# Tuning an antibody against a Clostridium FlbD protein

The target is a flagellar FlbD family protein from Clostridium.

Target sequence: MIEATRLNGEKIYLNLIQIESMESIPETKIKMMNGDYFLVKDSVDSIIYQMKALANSVLTFKDKIR

Starting antibody Fv, with VH and VL each numbered sequentially: VH: EVQLVESGGGLVQPGGSLRLSCAASGFTISSKWIHWVRQAPGKGLEWVARIYPEDSYTNYADSVKGRFTISADTSKNTAYLQMNSLRAEDTAVYYCARDDPSLKIFTMAYWGQGTLVTVSS VL: DIQMTQSPSSLSASVGDRVTITCRASQDIDSKLAWYQQKPGKAPKLLIYSASSLQSGVPSRFSGSGSGTDFTLTISSLQPEDFATYYCQQSESRLRTFGQGTKVEIK

This is the structural model for those sequences.
């Protein structure tokens, strides 16, 4: 799950695999595959960082199963 | 049909107040940026303010910050510009415009016809 | 604030002429630039968005180019209905700004 903060300060949690695209306008627009979109305060880079951190957690979990 | 209709313009003395309305039809304003842009007689366009009504998120030009307040009432599908401490240099036609973030346009594609505000002593 | 400077302030041209208007940003705005047309007594009309993308319903004689700080609007063959004032506007900043305008007049 990706955590983001809406322009009003509320948190939203999005399924990574349902994100279609992101754009800076200068707010971050997160477009979902179903056609919905969200404007958030988080930068595109900070969301990419969360995606990379999740991917790294999957790799380190695989190493620990043994 | 997408339409924006401004109202509330008129003659006001310096230091006075006026509230403009931007009534939207053909779309809901909640998830769209609504901008105010003004044009002094014989002059160019000047961006004033914007609101994202769903989040009550606003930004203002420095020339109006502290004096003007943009707001929205989503139940009436209407945005407002409250103008306080008016000055002669605020004399302009005031336009409202829609900027739809669901599109890759990223700017004001739909405009109202404007309402005239005259600040005169 | 990002300042937008248009050049020229005005020009005179004949029907059929190629017209070029430039817009310079005070800092890098990527391709986040729009061009508007305004006729007297009317609201502005969007022509070009994202520096080079033509808005729906705008004739193909209008084109935009540039990125970073230097941008150009071109009218390849000026028509009678194109005599108007043209504005550039940046959307890189939360605080939008317009150029001062370029008036295109009949010669």
């Amino acid at each position: 799950m990706i955590e983001a903060t809406r322009l009003n300060g509320e948190k939203i949690y999005l399924n990574l695999i349902q994100i279609e695209s992101m754009e800076s306008i200068p707010e971050t627009k997160i477009k979902m595959m179903n056609g919905d979109y969200f404007l958030v305060k988080d930068s595109v880079d900070s969301i990419i960082y969360q995606m990379k951190a999740l991917a790294n957690s999957v790799l380190t979990f695989k190493d620990k199963i043994r | 049909e997408v339409q924006l209709v401004e109202s509330g313009g008129g003659l006001v003395q310096p230091g006075g107040s006026l509230r403009l309305s931007c009534a939207a039809s053909g779309f809901t304003i909640s998830s769209k940026w609504i901008h105010w842009v003004r044009q002094a007689p014989g002059k160019g366009l000047e961006w004033v303010a914007r609101i994202y009504p769903e989040d009550s998120y606003t930004n203002y030009a420095d020339s109006v910050k502290g004096r003007f307040t943009i707001s929205a009432d989503t139940s009436k599908n209407t945005a407002y510009l409250q103008m306080n401490s008016l000055r002669a240099e605020d004399t302009a036609v005031y336009y409202c415009a829609r900027d739809d973030p669901s599109l890759k346009i990223f700017t004001m594609a739909y405009w109202g016809q404007g309402t005239l505000v005259t600040v005169s002593s | 604030d990002i300042q937008m400077t248009q050049s020229p302030s005005s020009l005179s041209a004949s029907v059929g002429d190629r017209v070029t208007i430039t817009c310079r940003a005070s800092q890098d705005i990527d391709s986040k630039l729009a061009w508007y047309q305004q006729k007297p007594g009317k609201a502005p009309k969007l022509l070009i968005y994202s520096a080079s993308s033509l808005q729906s319903g705008v004739p193909s004689r209008f084109s935009g180019s540039g990125s970073g700080t230097d941008f150009t609007l071109t009218i390849s063959s000026l028509q009678p209905e194109d005599f108007a004032t043209y504005y550039c506007q940046q959307s890189e900043s939360r605080l939008r700004t317009f150029g001062q305008g370029t008036k295109v007049e009949i010669k």

All structures here are computed rather than measured, and so are the changes in binding, which reflect how a structure prediction model scores each mutant's interface.

## 1. VH S102K/F106Y

The first mutant, VH S102K/F106Y in CDR-H3, is predicted to boost binding over the starting design. VH F106 rests against target E23 and I25. Tyrosine keeps that packing, extends it to target K29 and hydrogen bonds to both E23 and K29. VH K102 lies against target Y37, as the serine did.

A hydroxyl that serves two charged neighbours is the likelier source of the gain, though the paired substitutions cannot be separated. This mutant becomes the current lead.

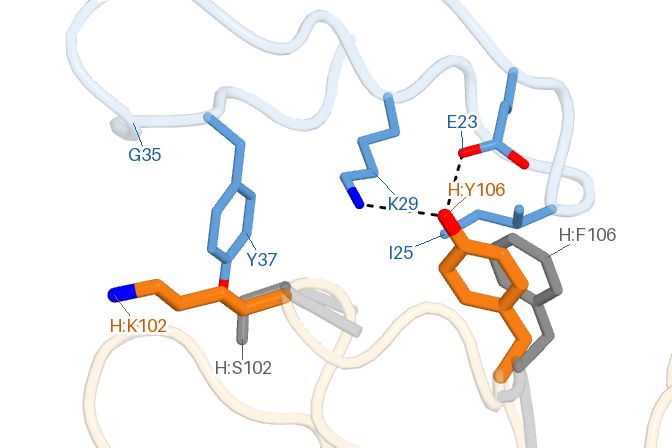
VH F106Y and S102K near target E23, I25, K29 and Y37, with old side chains in gray, new ones in orange and target residues in blue. The close-ups each come from a single predicted structure, whose polar contacts are dashed; the text goes by what most predictions agree on, which may be fewer bonds.

## 2. VH Y52R/K104S and VL R96Y

Combining VH Y52R/K104S with VL R96Y gives a mutant that is far inferior by the score. In the current lead, VH Y52 covers target L7 and L39, VH K104 forms a salt bridge with target E23, and VL R96 only grazes target I25 and P26. The model cannot place the mutant reliably. Putting a charge against two leucines while removing an ion pair is a plausible cause, and the lead stands.

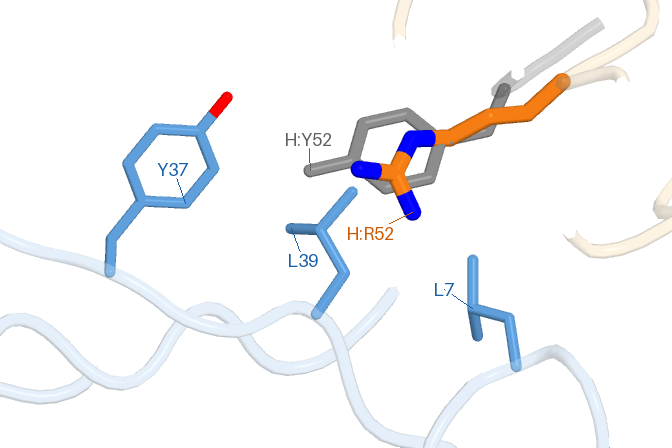
VH Y52R beside target L7, Y37 and L39.

## 3. VH K32R/Y57T

VH K32R/Y57T is predicted to diminish binding sharply. VH K32 in CDR-H1 has no lasting contact with the target, whereas VH Y57 in CDR-H2 leans on target L7. Threonine may be too short to cover that leucine, but with no dependable structure for the mutant, the arginine cannot be cleared of blame. Neither substitution is kept.

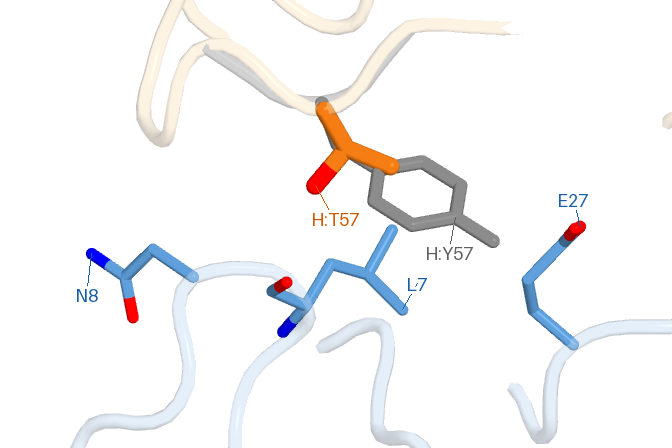
VH Y57T, overlaid on the current lead's pose, with target L7, N8 and E27.

## 4. VH D55K/Y106F

By the score, VH D55K/Y106F is greatly inferior to the current lead. VH D55 in CDR-H2 pairs with the charge of target R6, touches L7 and N8, and hydrogen bonds to N8. The mutant's binding mode is uncertain, but lysine would be expected to repel R6, and phenylalanine cannot make the hydrogen bonds from VH Y106 to target E23 and K29. The pair is dropped.

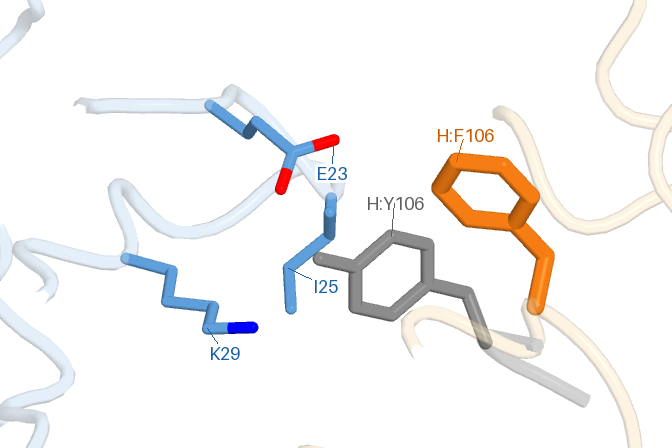
VH Y106F near target E23, I25 and K29, superimposed on the current lead's pose.

## 5. VL R94Q

A single substitution in CDR-L3, VL R94Q, proves superior by the score. The arginine forms a salt bridge with target E27, and glutamine replaces it with a neutral hydrogen bond. That exchange does not obviously explain a gain. It does suggest that E27, which also pairs with VH R50, can do without a second positive partner. VL Q94 joins the current lead.

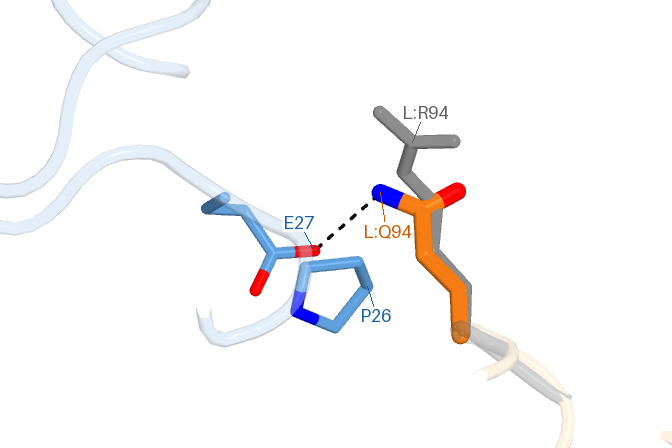
VL R94Q next to target P26 and E27.

## 6. VH W33F/D55M

With VH W33F/D55M, the model predicts a boost in binding. VH W33 in CDR-H1 spans target L7, E27 and L39, while the smaller phenylalanine reaches only L39. VH M55 gives up the aspartate's salt bridge and hydrogen bond and lies along target R6, L7 and N8. Nearby, VH Y57 gains packing and a hydrogen bond with target E27, and VH E54 loses its salt bridge to target R6.

Perhaps the smaller ring makes room for VH Y57 to engage the glutamate, though either substitution could be responsible. Both are carried forward.

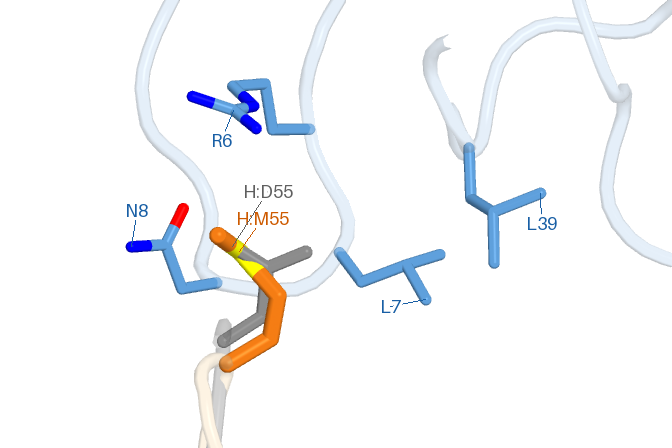
VH D55M among target R6, L7, N8 and L39.

## 7. VH F33Y/D100Y

Next comes VH F33Y/D100Y, which is far inferior by the score. In the current lead, VH F33 sits against target L39, and VH D100 in CDR-H3 just brushes target Y37. The mutant yields no trustworthy complex. A hydroxyl may be unwelcome beside the leucine, or a new ring may crowd CDR-H3. The lead is unchanged.

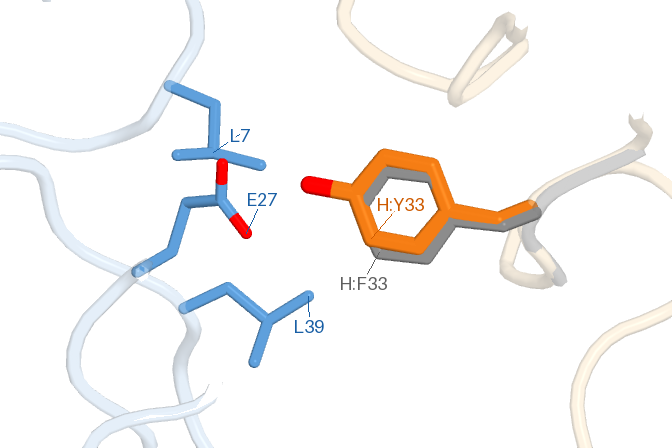
VH F33Y placed on the current lead's pose, with target L7, E27 and L39.

## 8. VH R50L/Y52I and VL S91E

Predicted binding diminishes steeply with VH R50L/Y52I plus VL S91E. Leucine cannot reproduce the salt bridge from VH R50 in CDR-H2 to target E27, and isoleucine lacks the broad face that VH Y52 offers target L7 and L39. VL S91 sits at the fringe, by target I25 and P26. The new contacts are unresolved, but a more negative binder may suit the acidic target E27 poorly. All three are discarded.

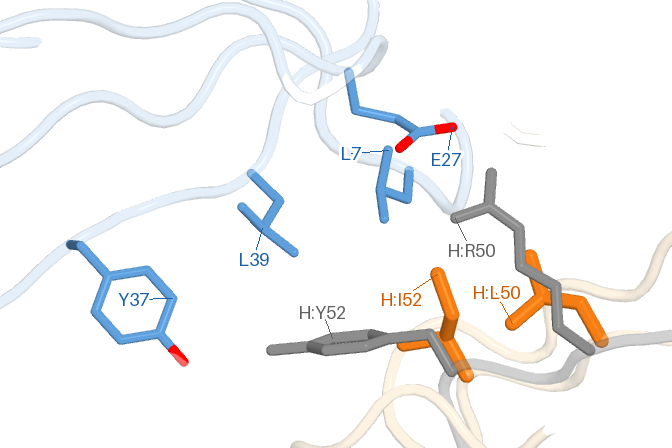
VH Y52I and R50L, overlaid on the current lead's pose, near target L7, E27, Y37 and L39.

## 9. VH Y57R

On its own, VH Y57R is predicted to diminish binding severely. The tyrosine lies against target L7 and E27 and hydrogen bonds to E27. Arginine could in principle pair with that glutamate, yet the model finds no convincing way to dock the mutant. The site seems to prefer a ring with a polar tip over a complementary charge, and the current lead keeps its tyrosine.

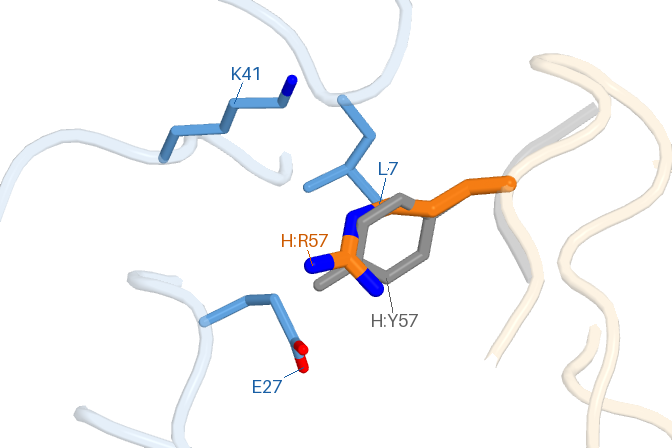
VH Y57R mapped onto the current lead's pose, with target L7, E27 and K41.

## 10. VH M55Y/Y106F and VL L95A

The mutant carrying VH M55Y/Y106F and VL L95A is inferior by the score. VH Y55 still touches target L7 and N8 and hydrogen bonds to R6. VH F106 keeps its packing against target E23, I25 and K29 but loses the hydrogen bonds, and VH F33 slips off target L39. VL position 95 has no stable contact either way. The result fits a useful role for the VH Y106 hydroxyl without isolating it, and the current lead stays.

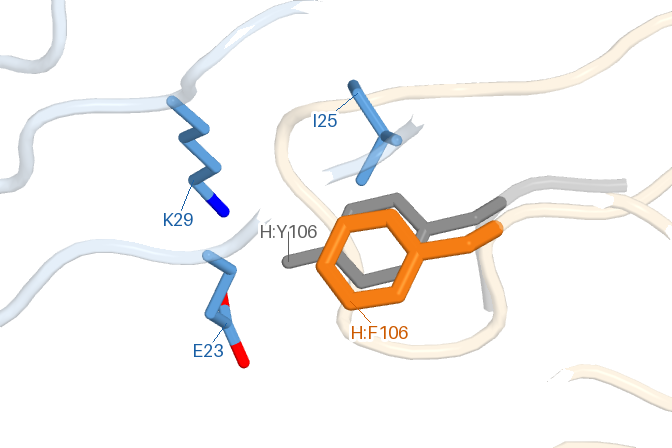
VH Y106F facing target E23, I25 and K29.

## 11. VH M55E

VH M55E leaves predicted binding essentially unchanged. Like methionine, glutamate runs along target R6, L7 and N8, and it adds a salt bridge to R6 and hydrogen bonds to the side chain and backbone of N8. The cost of stripping water from a charged group may cancel those additions, so a richer set of contacts need not mean a better design. The current lead retains methionine.

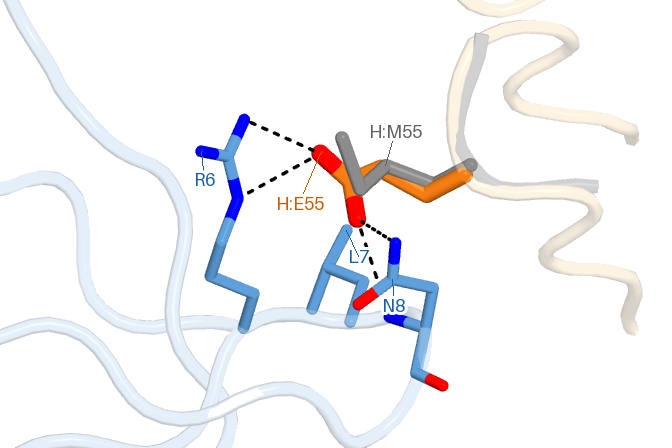
VH M55E alongside target R6, L7 and N8.

## 12. VH F33G/Y52L/M55P

The triple substitution VH F33G/Y52L/M55P comes out far inferior by the score. Together, the original side chains cover target L39 and the stretch from R6 to N8. Glycine removes one ring, leucine replaces another, and proline constrains the CDR-H2 backbone. No reliable arrangement emerges, probably because so much nonpolar packing is disturbed at once. The mutant is set aside.

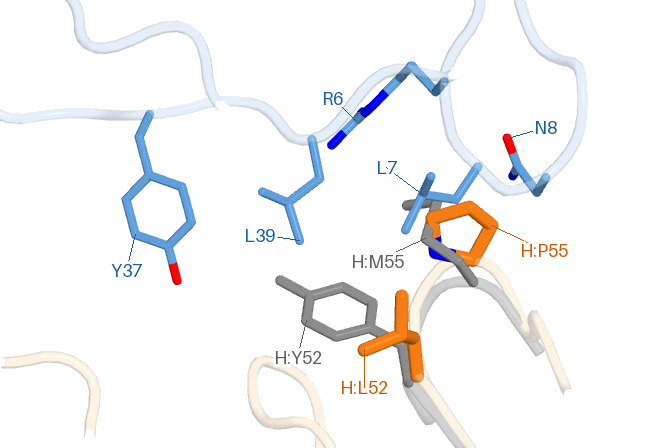
VH M55P and Y52L, superimposed on the current lead's pose, with target R6, L7, N8 and L39.

## 13. VH Y106E and VL E92G

Pairing VH Y106E with VL E92G is predicted to diminish binding greatly. VH E106 touches only target I25, losing the tyrosine's contacts with E23 and K29. VL position 92 skims target P26 before and after, while VL Q94 loses the packing it had against that proline. The missing ring and a negative charge near target E23 are the likeliest culprits. The current lead holds.

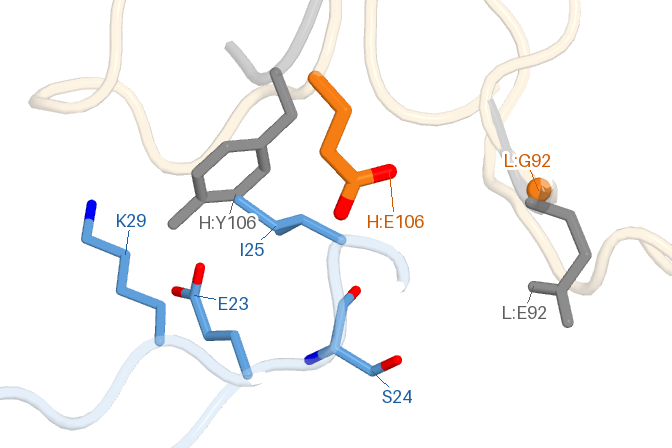
VH Y106E and VL E92G with target E23, S24, I25 and K29.

## 14. VH Y52V/Y106Q

The score rates VH Y52V/Y106Q as much inferior. VH V52 keeps target L7 but no longer reaches L39, and VH Q106 retains only target I25. VH Y57 also loses its hydrogen bond to target E27. New packing of VH F33 on target I25 and VL Q94 on target E27 does not compensate. The tyrosines appear useful because each spans neighbouring target residues, and both remain in the current lead.

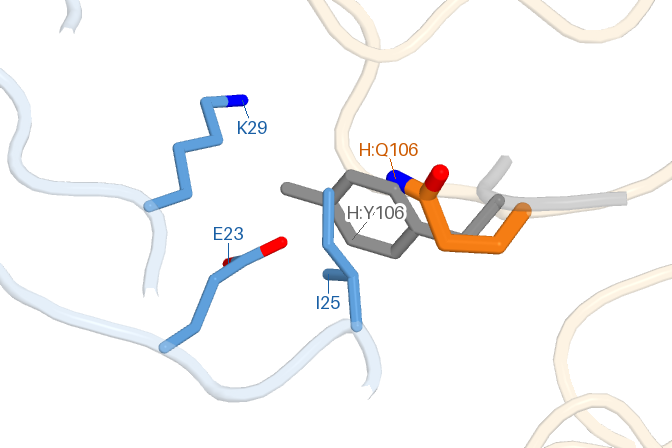
VH Y106Q beside target E23, I25 and K29.

## 15. VH R50N/K104L

For VH R50N/K104L, the prediction is heavily diminished binding. The substitutions remove the salt bridges from VH R50 to target E27 and from VH K104 to target E23. VH K104 also lies near the like charge of target K31, but any relief from removing it seems to be outweighed. The mutant cannot be positioned with confidence and is not kept.

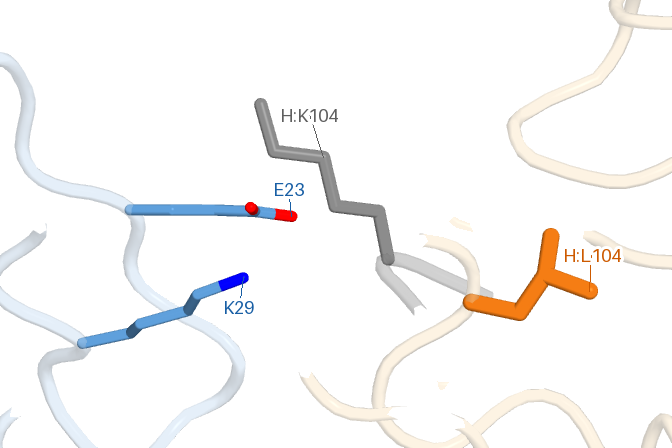
VH K104L laid over the current lead's pose, near target E23 and K29.

## 16. VL S91R/E92K/Q94R

In CDR-L3, VL S91R/E92K/Q94R is superior by the score. VL R91 lightly touches target S24 as well as the serine's neighbours, I25 and P26, and VL K92 stays at the edge of P26. VL R94 rests on target P26 but loses the glutamine's hydrogen bond to E27, without regaining its original salt bridge.

These contacts do not account for the gain. A more positive loop may attract target E23 and E27 from a distance, although glutamine beat arginine when VL position 94 changed alone. The mutant becomes the current lead.

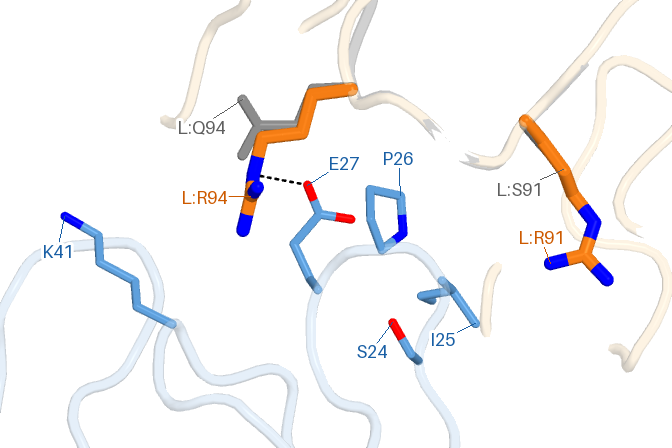
VL Q94R and S91R near target S24, I25, P26 and E27.

## 17. VH M55A and VL K32V

Together, VH M55A and VL K32V are predicted to diminish binding by a wide margin. VH A55 still meets target L7 and N8 but falls short of R6. In CDR-L1, valine loses the hydrogen bond from VL K32 to the backbone of target S24. VH F33 also parts from target L39, and VH P101 from target Y37 and L39, suggesting a wider loosening that either substitution could cause. Neither is adopted.

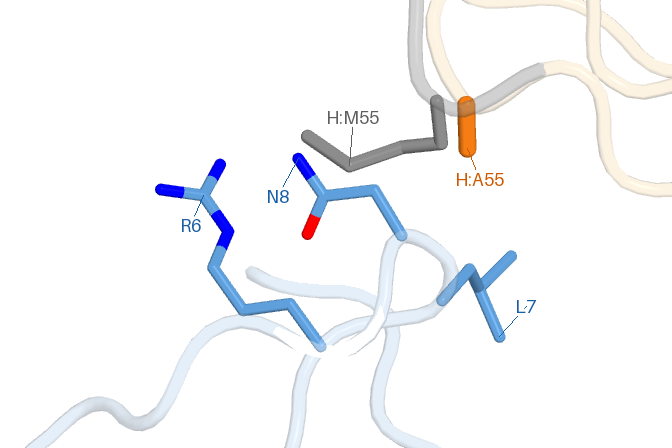
VH M55A with target R6, L7 and N8.

## What this target wants from a binder

The best design is mutant 16, which differs from the start by VH W33F/D55M/S102K/F106Y and VL S91R/E92K. It is far superior to the starting design by the score, and its interface is modelled with confidence.

Final sequence: VH: EVQLVESGGGLVQPGGSLRLSCAASGFTISSKFIHWVRQAPGKGLEWVARIYPEMSYTNYADSVKGRFTISADTSKNTAYLQMNSLRAEDTAVYYCARDDPKLKIYTMAYWGQGTLVTVSS VL: DIQMTQSPSSLSASVGDRVTITCRASQDIDSKLAWYQQKPGKAPKLLIYSASSLQSGVPSRFSGSGSGTDFTLTISSLQPEDFATYYCQQRKSRLRTFGQGTKVEIK

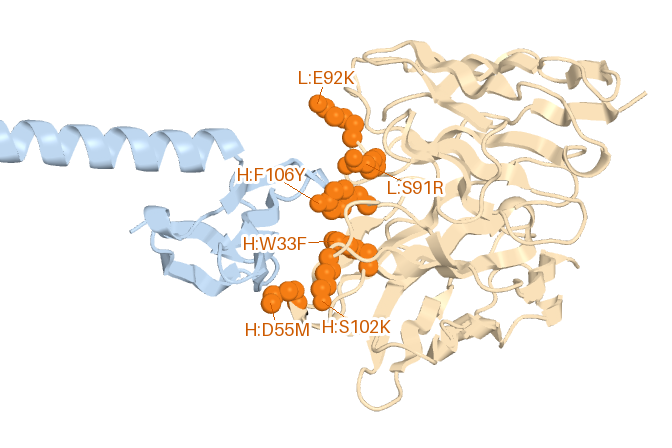
The final complex, with the target in pale blue, the binder in pale orange and side chains that differ from the start as orange spheres.

The predictions favor aromatic cover for target L7 and L39, supplied by VH F33, Y52 and Y57, with Y57 also hydrogen bonding to target E27. Beside target R6 and N8, VH position 55 does about equally well with methionine or glutamate, both long and flexible. In CDR-H3, tyrosine at VH position 106 spans target E23, I25 and K29, while VH P101 and K102 lie against target Y37 and make backbone hydrogen bonds with K29.

The favored designs also answer the target's acidic residues with positive charge, pairing VH R50 with E27 and VH K104 with E23. They keep VL K32 by the backbone of target S24, and the best has a more positive CDR-L3.

The predictions argue most directly against arginine at VH position 57. They also disfavor replacing the other interface rings with nonaromatic side chains, removing the salt bridges of VH R50 and K104, and placing like charges beside target R6 or E23. Those cautions come from combined substitutions, so each residue's share remains uncertain.